Student: Which surface of the target, a DUF2147 domain-containing protein from Sphingomonadales, does this minibinder cover?
Target: MRKRFVLAAMGALMLPGAAQSQSFFSCKGNDGRFWGLHRVDGSSIQLWNPGKGWSQNLCAERECQITAEQIEMRWNTRSEGQYAYTDTRHHFSVNRRSGTGSLSYISDQWGYDGRPYTPNGWDPHSEGTTPGTCEKYADPEGGPPKF
Starting binder: MSEKEILKNELADGHLFEFAKKTNLNGNVDVSFEDVEKIILKVLSKFSEERRERVIKKVIKKLKEISSDPDRVVFDDEQKNEVSKLIVKILFGE

Here is the predicted structure of the unmutated complex.
């Protein structure tokens, strides 16, 4: 009777709200670099900037994968000097269960003629991976007002 | 272009390449002062120990003016280029 309908309706209404879409985590490389305080939901990743607030969604310009188990970002940067420029491919990855992460780079230095640029005989190519850790963090804007 | 000018630019671009490896997720360089010393020693390996030590001392003094952390510094692309120009100025008096 009304109890069965109410229980079914309560069951539908009592479905846990979808896992809160937003979580916060803080990351640090084993080399001591602070990788940032992140805010993540199902489709966006943002970095906290003290004094400025949350960045734009990094996934607007980066290739992102966000699942229950894993967060990954890939992006490219270019640094320009007078005779050469450096293209770097970046890969950030973190396992959401263990908190284990990594930040990798593949860098190549080029002359503006498009050939590899080898100043002083250096290898114009470099790559590396830094392991790190991430942990759950509180909302930096949470808590009672201090004033 | 003179050989001296080419060497200046190779050294400046060499430091940019090495610091690019130490960027964090927001694109800033984040390095310990120990790593700054290692980078300078590597890039200036053809220079005398006395000249390398002079560069290290002055660059670290400059970077400590920016940093609030006694062991590390964080700097952006503009500051990265300023460091590269400082190195050239120290070595060549320009």
């Amino acid at each position: 009777m009304r109890k069965r309908f109410v229980l079914a309706a309560m069951g539908a209404l009592m479905l846990p709200g979808a896992a809160q879409s937003q979580s916060f985590f803080s990351c640090k490389g084993n080399d001591g670099r602070f990788w940032g305080l992140h805010r993540v939901d199902g489709s966006s990743i943002q970095l906290w900037n003290p004094g400025k607030g949350w960045s734009q969604n990094l996934c607007a310009e980066r290739e992102c994968q966000i699942t229950a188990e894993q967060i990954e970002m890939r992006w490219n940067t270019r640094s320009e000097g007078q005779y050469a420029y450096t293209d770097t491919r970046h890969h950030f990855s973190v396992n959401r269960r263990s908190g284990t992460g990594s930040l990798s780079y593949i860098s190549d230095q080029w002359g503006y003629d498009g050939r590899p640029y080898t100043p002083n005989g250096w290898d114009p190519h470099s790559e590396g991976t830094t392991p790190g850790t991430c942990e759950k963090y509180a909302d930096p804007e949470g808590g009672p007002p201090k004033f | 272009m003179s050989e001296k000018e080419i060497l200046k630019n190779e050294l400046a671009d060499g430091h940019l390449f090495e610091f690019a490896k130490k960027t964090n997720l927001n694109g800033n360089v984040d390095v310990s002062f120990e790593d700054v010393e290692k980078i300078i020693l590597k890039v200036l390996s053809k220079f005398s120990e006395e000249r390398r030590e002079r560069v290290i001392k002055k660059v670290i003094k400059k970077l400590k003016e920016i940093s609030s952390d006694p062991d590390r510094v964080v700097f952006d692309d503009e500051q990265k280029n300023e460091v590269s120009k400082l190195i050239v100025k120290i070595l060549f008096g320009e």

Tutor: It covers a face of strands and their flanking loops, mainly with its first helix and the loop that follows. All structures and binding changes here are computed, not measured. Edited residues are the binder's, and the residues they touch are the target's.

Student: E10 rests on P119, K22 grazes R33, and D30 lies against R33 while hydrogen-bonding to F34's backbone. With E10→I/K22→E/D30→E, would this be a poorer binder?

Tutor: Yes, far poorer in the prediction. No reliable pose emerges, so the contacts cannot explain why.

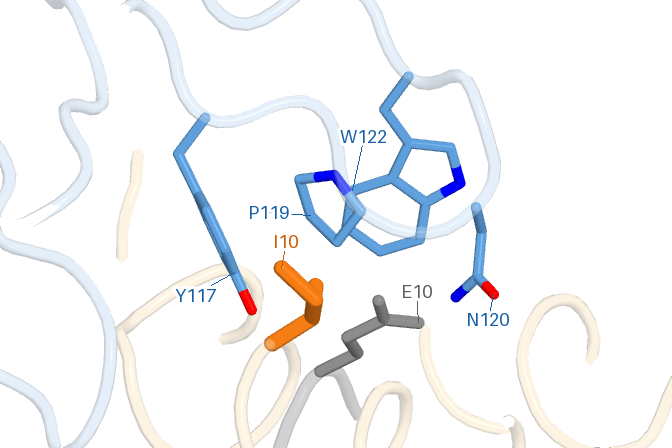
E10→I overlaid on the earlier pose near P119 and W122, with old side chains gray, new ones orange and target residues blue. The close-ups each come from a single predicted structure, whose polar contacts are dashed; the description keeps to bonds found in a majority of the models.

Student: M1 touches Y83, and K80 hydrogen-bonds to S79. Would M1→F/K80→L hurt the grip?

Tutor: Yes, predicted binding weakens sharply, with no clear placement. Leucine cannot make lysine's side-chain hydrogen bond, which may contribute.

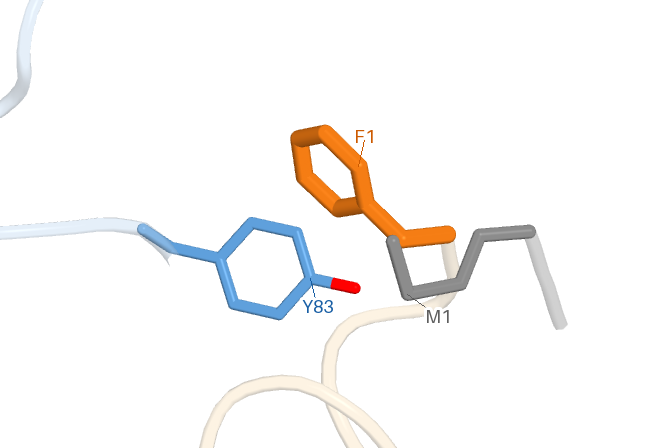
M1→F beside target Y83.

Student: T23's backbone bonds to R33, V43 meets W122, and R72 meets G32. Before I order T23→F/V43→M/R72→N, does it hurt binding?

Tutor: Yes, modelled binding suffers badly. The pose is uncertain, and no single edit can be blamed.

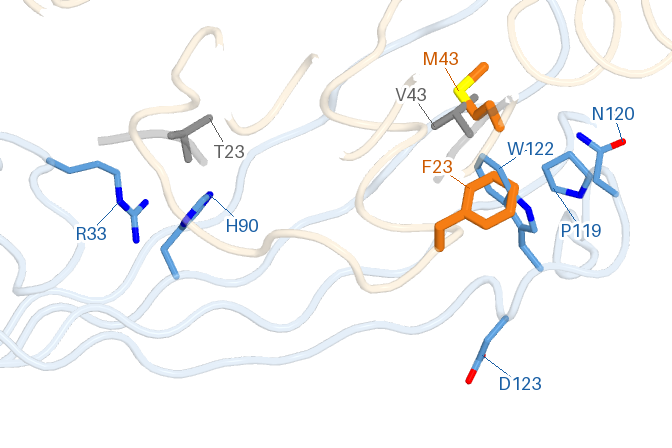
T23→F/V43→M overlaid on the earlier pose near R33, H90 and W122.

Student: L11 has no steady contact, while L25 nestles among W35, H38, F92 and L103. How does L11→T/L25→F compare with the running best?

Tutor: It probably underperforms by far, and has no dependable pose. Phenylalanine may crowd that pocket, or threonine may destabilize the helix.

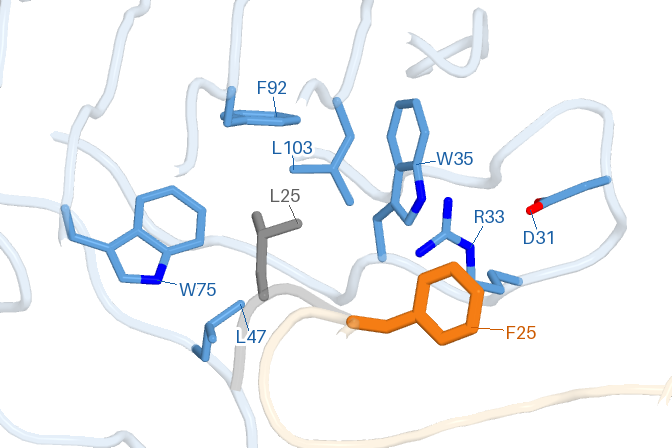
L25→F overlaid on the earlier pose among W35, F92 and L103.

Student: D13 hydrogen-bonds to the backbone of Q82, Y83 and A84, and N24 brushes F34. My budget only covers improvements. Does D13→Q/N24→M qualify?

Tutor: It doesn't; predicted binding plunges and the placement is unresolved. A short carboxylate suits backbone NH groups, so the longer, neutral glutamine may fit that loop poorly.

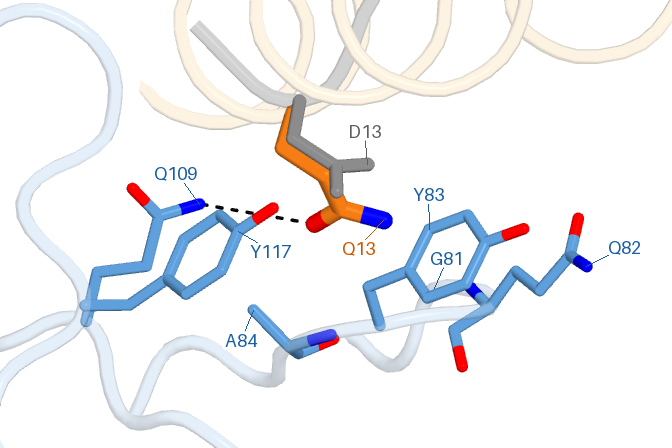
D13→Q beside target Q82, Y83 and A84.

Student: F17 lies across T86, S107, Q109 and S126, and K22 skims R33. Suppose F17→Y/K22→D were present. Would binding be poorer?

Tutor: Yes, much poorer by prediction, with no trustworthy pose. Burying tyrosine's hydroxyl could be costly, but the aspartate is also a suspect.

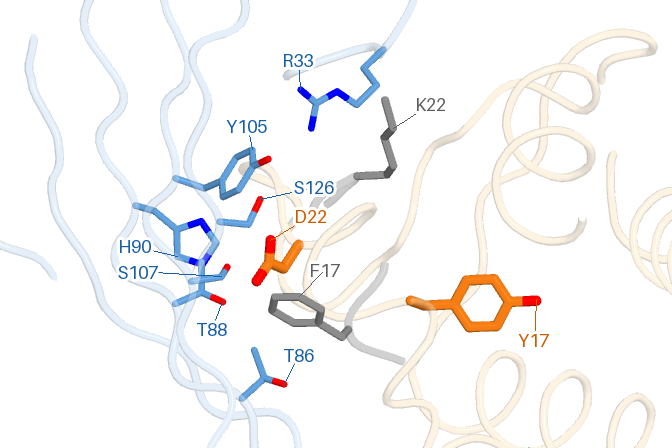
F17→Y/K22→D overlaid on the earlier pose near R33, T86 and S107.

Student: D13 holds that loop backbone, G14 hardly reaches W122, and K62 has no lasting contact. Would D13→S/G14→L/K62→I weaken the grip?

Tutor: No, it is expected to improve it, and this candidate becomes the running best. S13 gives up the loop bonds, keeps a backbone bond to Q109 and meets Y117. L14 settles against P119 and W122, while I62 stays off the target. Leucine plausibly helps by covering nonpolar rings and favoring a helix more than glycine, though no edit is isolated.

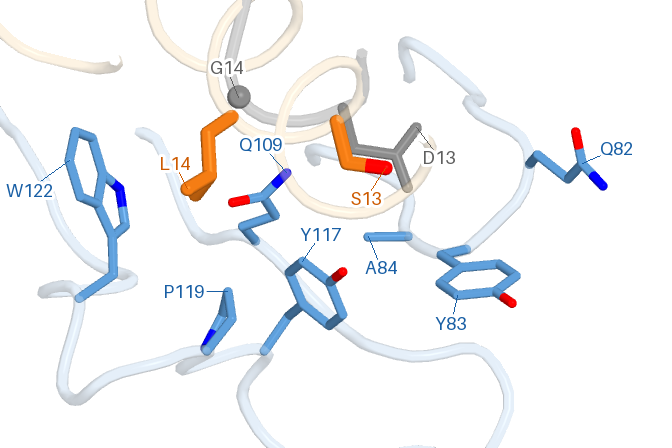
D13→S/G14→L near target Q109, Y117, P119 and W122.

Student: S13 now touches Q109 and Y117, T23 touches R33 and H90, and D30 touches R33. Before S13→D/T23→V/D30→I goes on my order sheet, does it hurt?

Tutor: Yes, computed binding suffers greatly, and the pose is unreliable. Removing polar groups from the residues by R33 might be responsible.

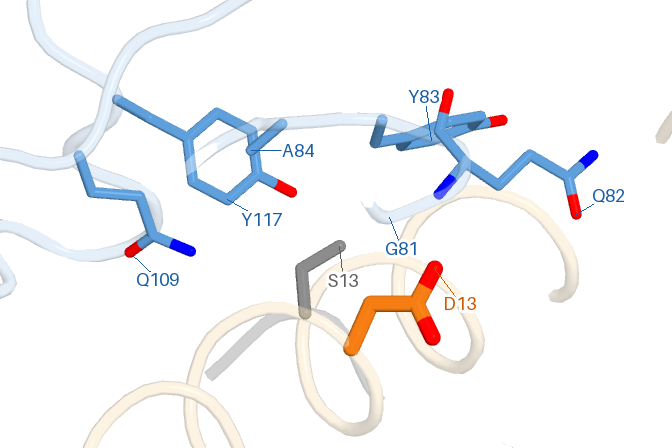
S13→D overlaid on the earlier pose near Q82, Y83 and A84.

Student: N9 leans on Y83, F17 spans the strands from T86 to S126, and K80 bonds to S79. Evaluate N9→G/F17→Q/K80→R.

Tutor: It probably underperforms the running best. G9 leaves Y83, and R80 has no steady partner. Q17 keeps Q109 and bonds to the backbone of D123 and P124, but loses T86 and S107. New hydrogen bonds apparently fail to offset the lost packing.

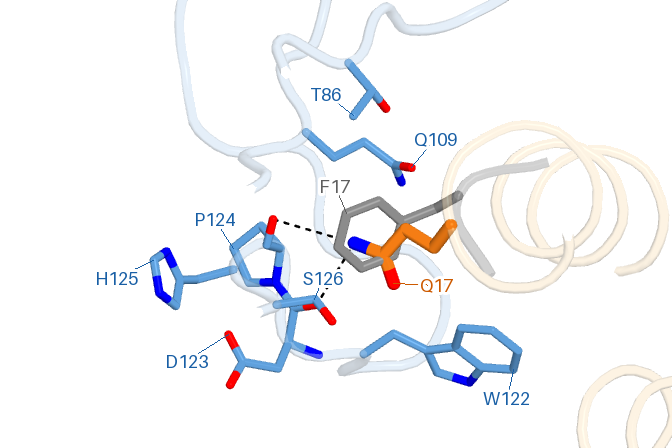
F17→Q near target T86, Q109, D123 and P124.

Student: S13 sits by Q109 and Y117, and D30 by R33. Does S13→D/D30→I qualify as an improvement?

Tutor: It doesn't; predicted binding drops steeply, without a settled pose. So the earlier loss did not require T23→V, though these two edits remain entangled.

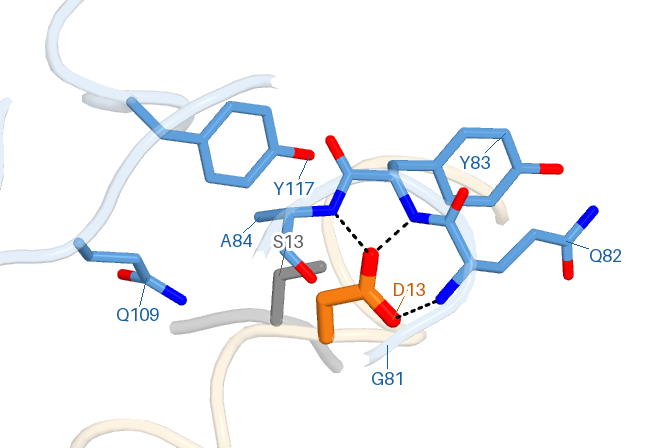
S13→D beside target Q82, Y83 and Q109.

Student: I6 rests against Y83, and S13 still contacts Q109 and Y117. Would I6→K/S13→D make a poorer binder?

Tutor: No, a far better one in the prediction, and it is the new running best. K6 keeps the Y83 contact, D13 regains the backbone bonds to Q82, Y83 and A84, and N9 gains a bond to Y83. The restored loop bonds likely help, though K6 may share the credit. This also points suspicion at D30→I in the earlier losses.

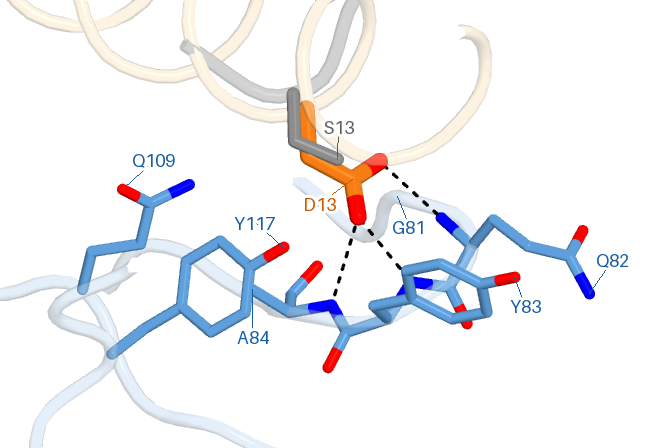
S13→D near target G81, Q82, Y83 and A84.

Student: K21 lies along Y105 and hydrogen-bonds to S126, while D30 contacts R33. Would K21→V/D30→E hurt the grip?

Tutor: Yes, modelled binding weakens greatly and no firm pose appears. Valine lacks lysine's reach and amino group, but D30→E has also featured in an earlier loss.

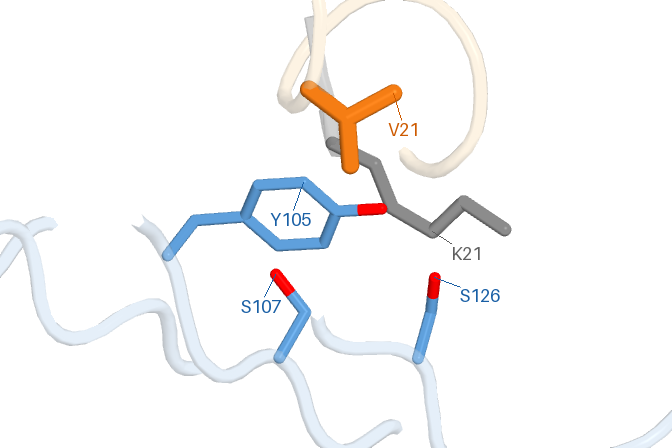
K21→V beside target Y105, S107 and S126.

Student: L14 covers Y117, P119 and W122, and K21 meets Y105 and S126. Before I order L14→D/K21→W, does it harm binding?

Tutor: Yes, severely by prediction, leaving the placement in doubt. Aspartate puts charge against a nonpolar patch, and tryptophan may be too bulky for lysine's place.

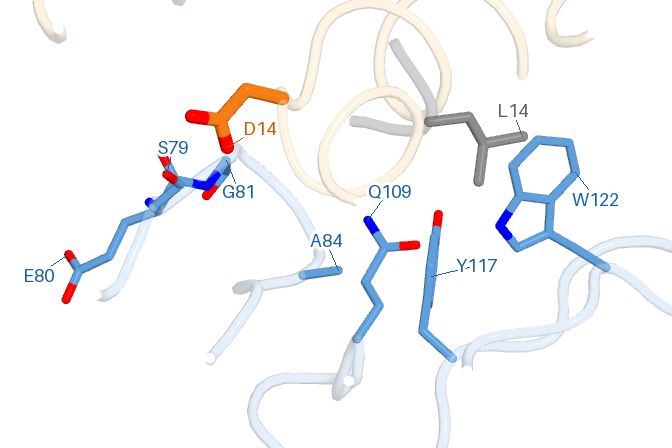
L14→D overlaid on the earlier pose near Y117 and W122.

Student: E10 touches Y83, L25 fills the pocket by W35, W75 and F92, and N81 grazes E80. Evaluate E10→R/L25→Q/N81→R.

Tutor: It probably falls far below the running best. R10 shifts to P119 and W122, and R81 still only grazes E80. Q25 hydrogen-bonds to H38, R62 and W35's backbone but loses F92 and L103. A polar amide may pay too much for burial in this largely hydrophobic pocket.

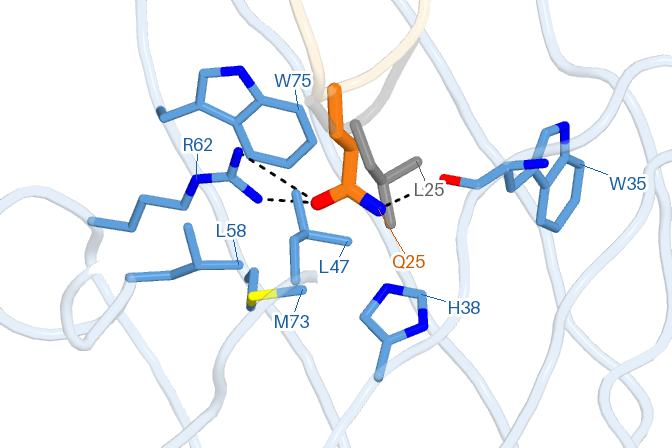
L25→Q among target W35, H38, R62 and W75.

Student: L14 sits on Y117, P119 and W122, and A20 just reaches S79, T86 and T88. Does L14→F/A20→E earn a place in my budget?

Tutor: It doesn't; expected binding goes down. F14 keeps leucine's partners and E20 bonds to T77, but N9's bond to Y83 and D13's packing there disappear. The larger side chains may nudge the helix out of position.

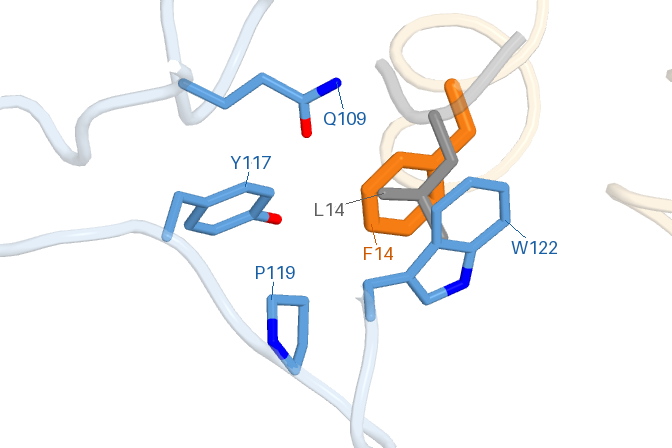
L14→F against target Y117, P119 and W122.

Student: E18 contacts W122, A20 skims S79, T86 and T88, and K22's backbone bonds to R33. With E18→F/A20→S/K22→E, would binding be poorer?

Tutor: Yes, far poorer as modelled, even though E22 forms a salt bridge with R33. F18 finds no steady partner, S20 makes only light contact, and K6 and E10 leave Y83. The salt bridge seemingly cannot compensate for a loosened helix.

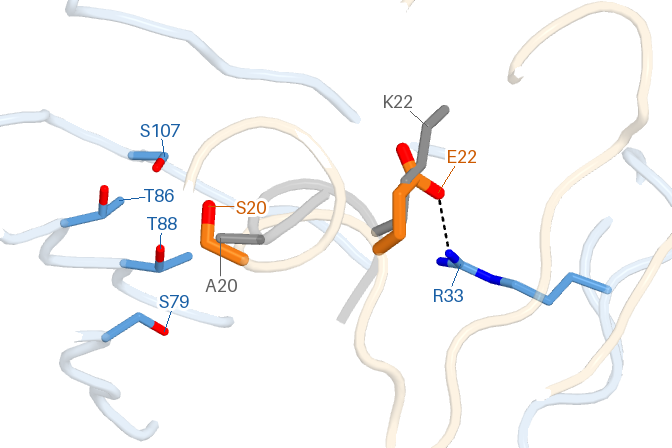
A20→S/K22→E near target R33, S79 and T86.

Student: K6 touches Y83, N24 meets W35 and bonds to F34's backbone, and D30 adjoins R33. Would K6→Y/N24→T/D30→P hurt the grip?

Tutor: Yes, predicted binding weakens drastically, with no credible pose. Threonine may miss asparagine's bond, and proline may distort the binder's strand.

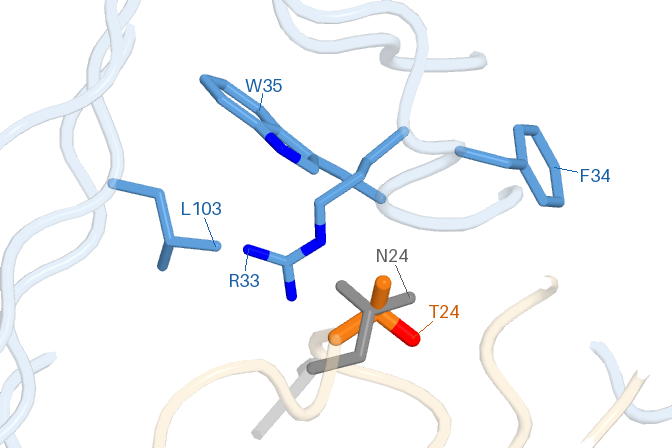
N24→T beside target R33, F34 and W35.

Student: Which design comes out best overall?

Tutor: The one carrying I6→K/G14→L/K62→I, with D13 restored. It is predicted to bind far better than the start, with a confident interface.
Final binder: MSEKEKLKNELADLHLFEFAKKTNLNGNVDVSFEDVEKIILKVLSKFSEERRERVIKKVIKILKEISSDPDRVVFDDEQKNEVSKLIVKILFGE

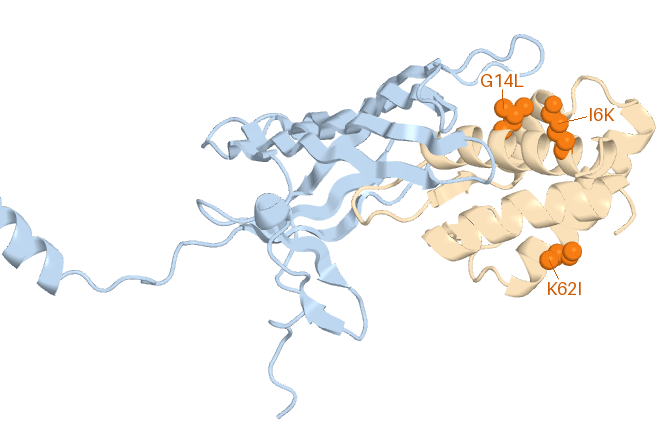
The final complex, with the target pale blue, the binder pale orange and side chains that differ from the start as orange spheres.

Student: What does this target want from a binder?

Tutor: The predictions favor aspartate at binder position 13 for the target's Q82–A84 backbone, leucine at 14 against Y117, P119 and W122, phenylalanine at 17 across the strands, and leucine at 25 in the W35 pocket. Binder K6, N9 and E10 surround the target's Y83, while the long, polar K21 reaches Y105 and S126. Binder residues 22 to 24 and D30 hold the target's R33–W35 stretch.

The predictions disfavor polar replacements at binder positions 14, 17 and 25, extra bulk at 14, 20 and 25, and replacing K21 or D30. Since the edits always came in groups, each preference remains an inference.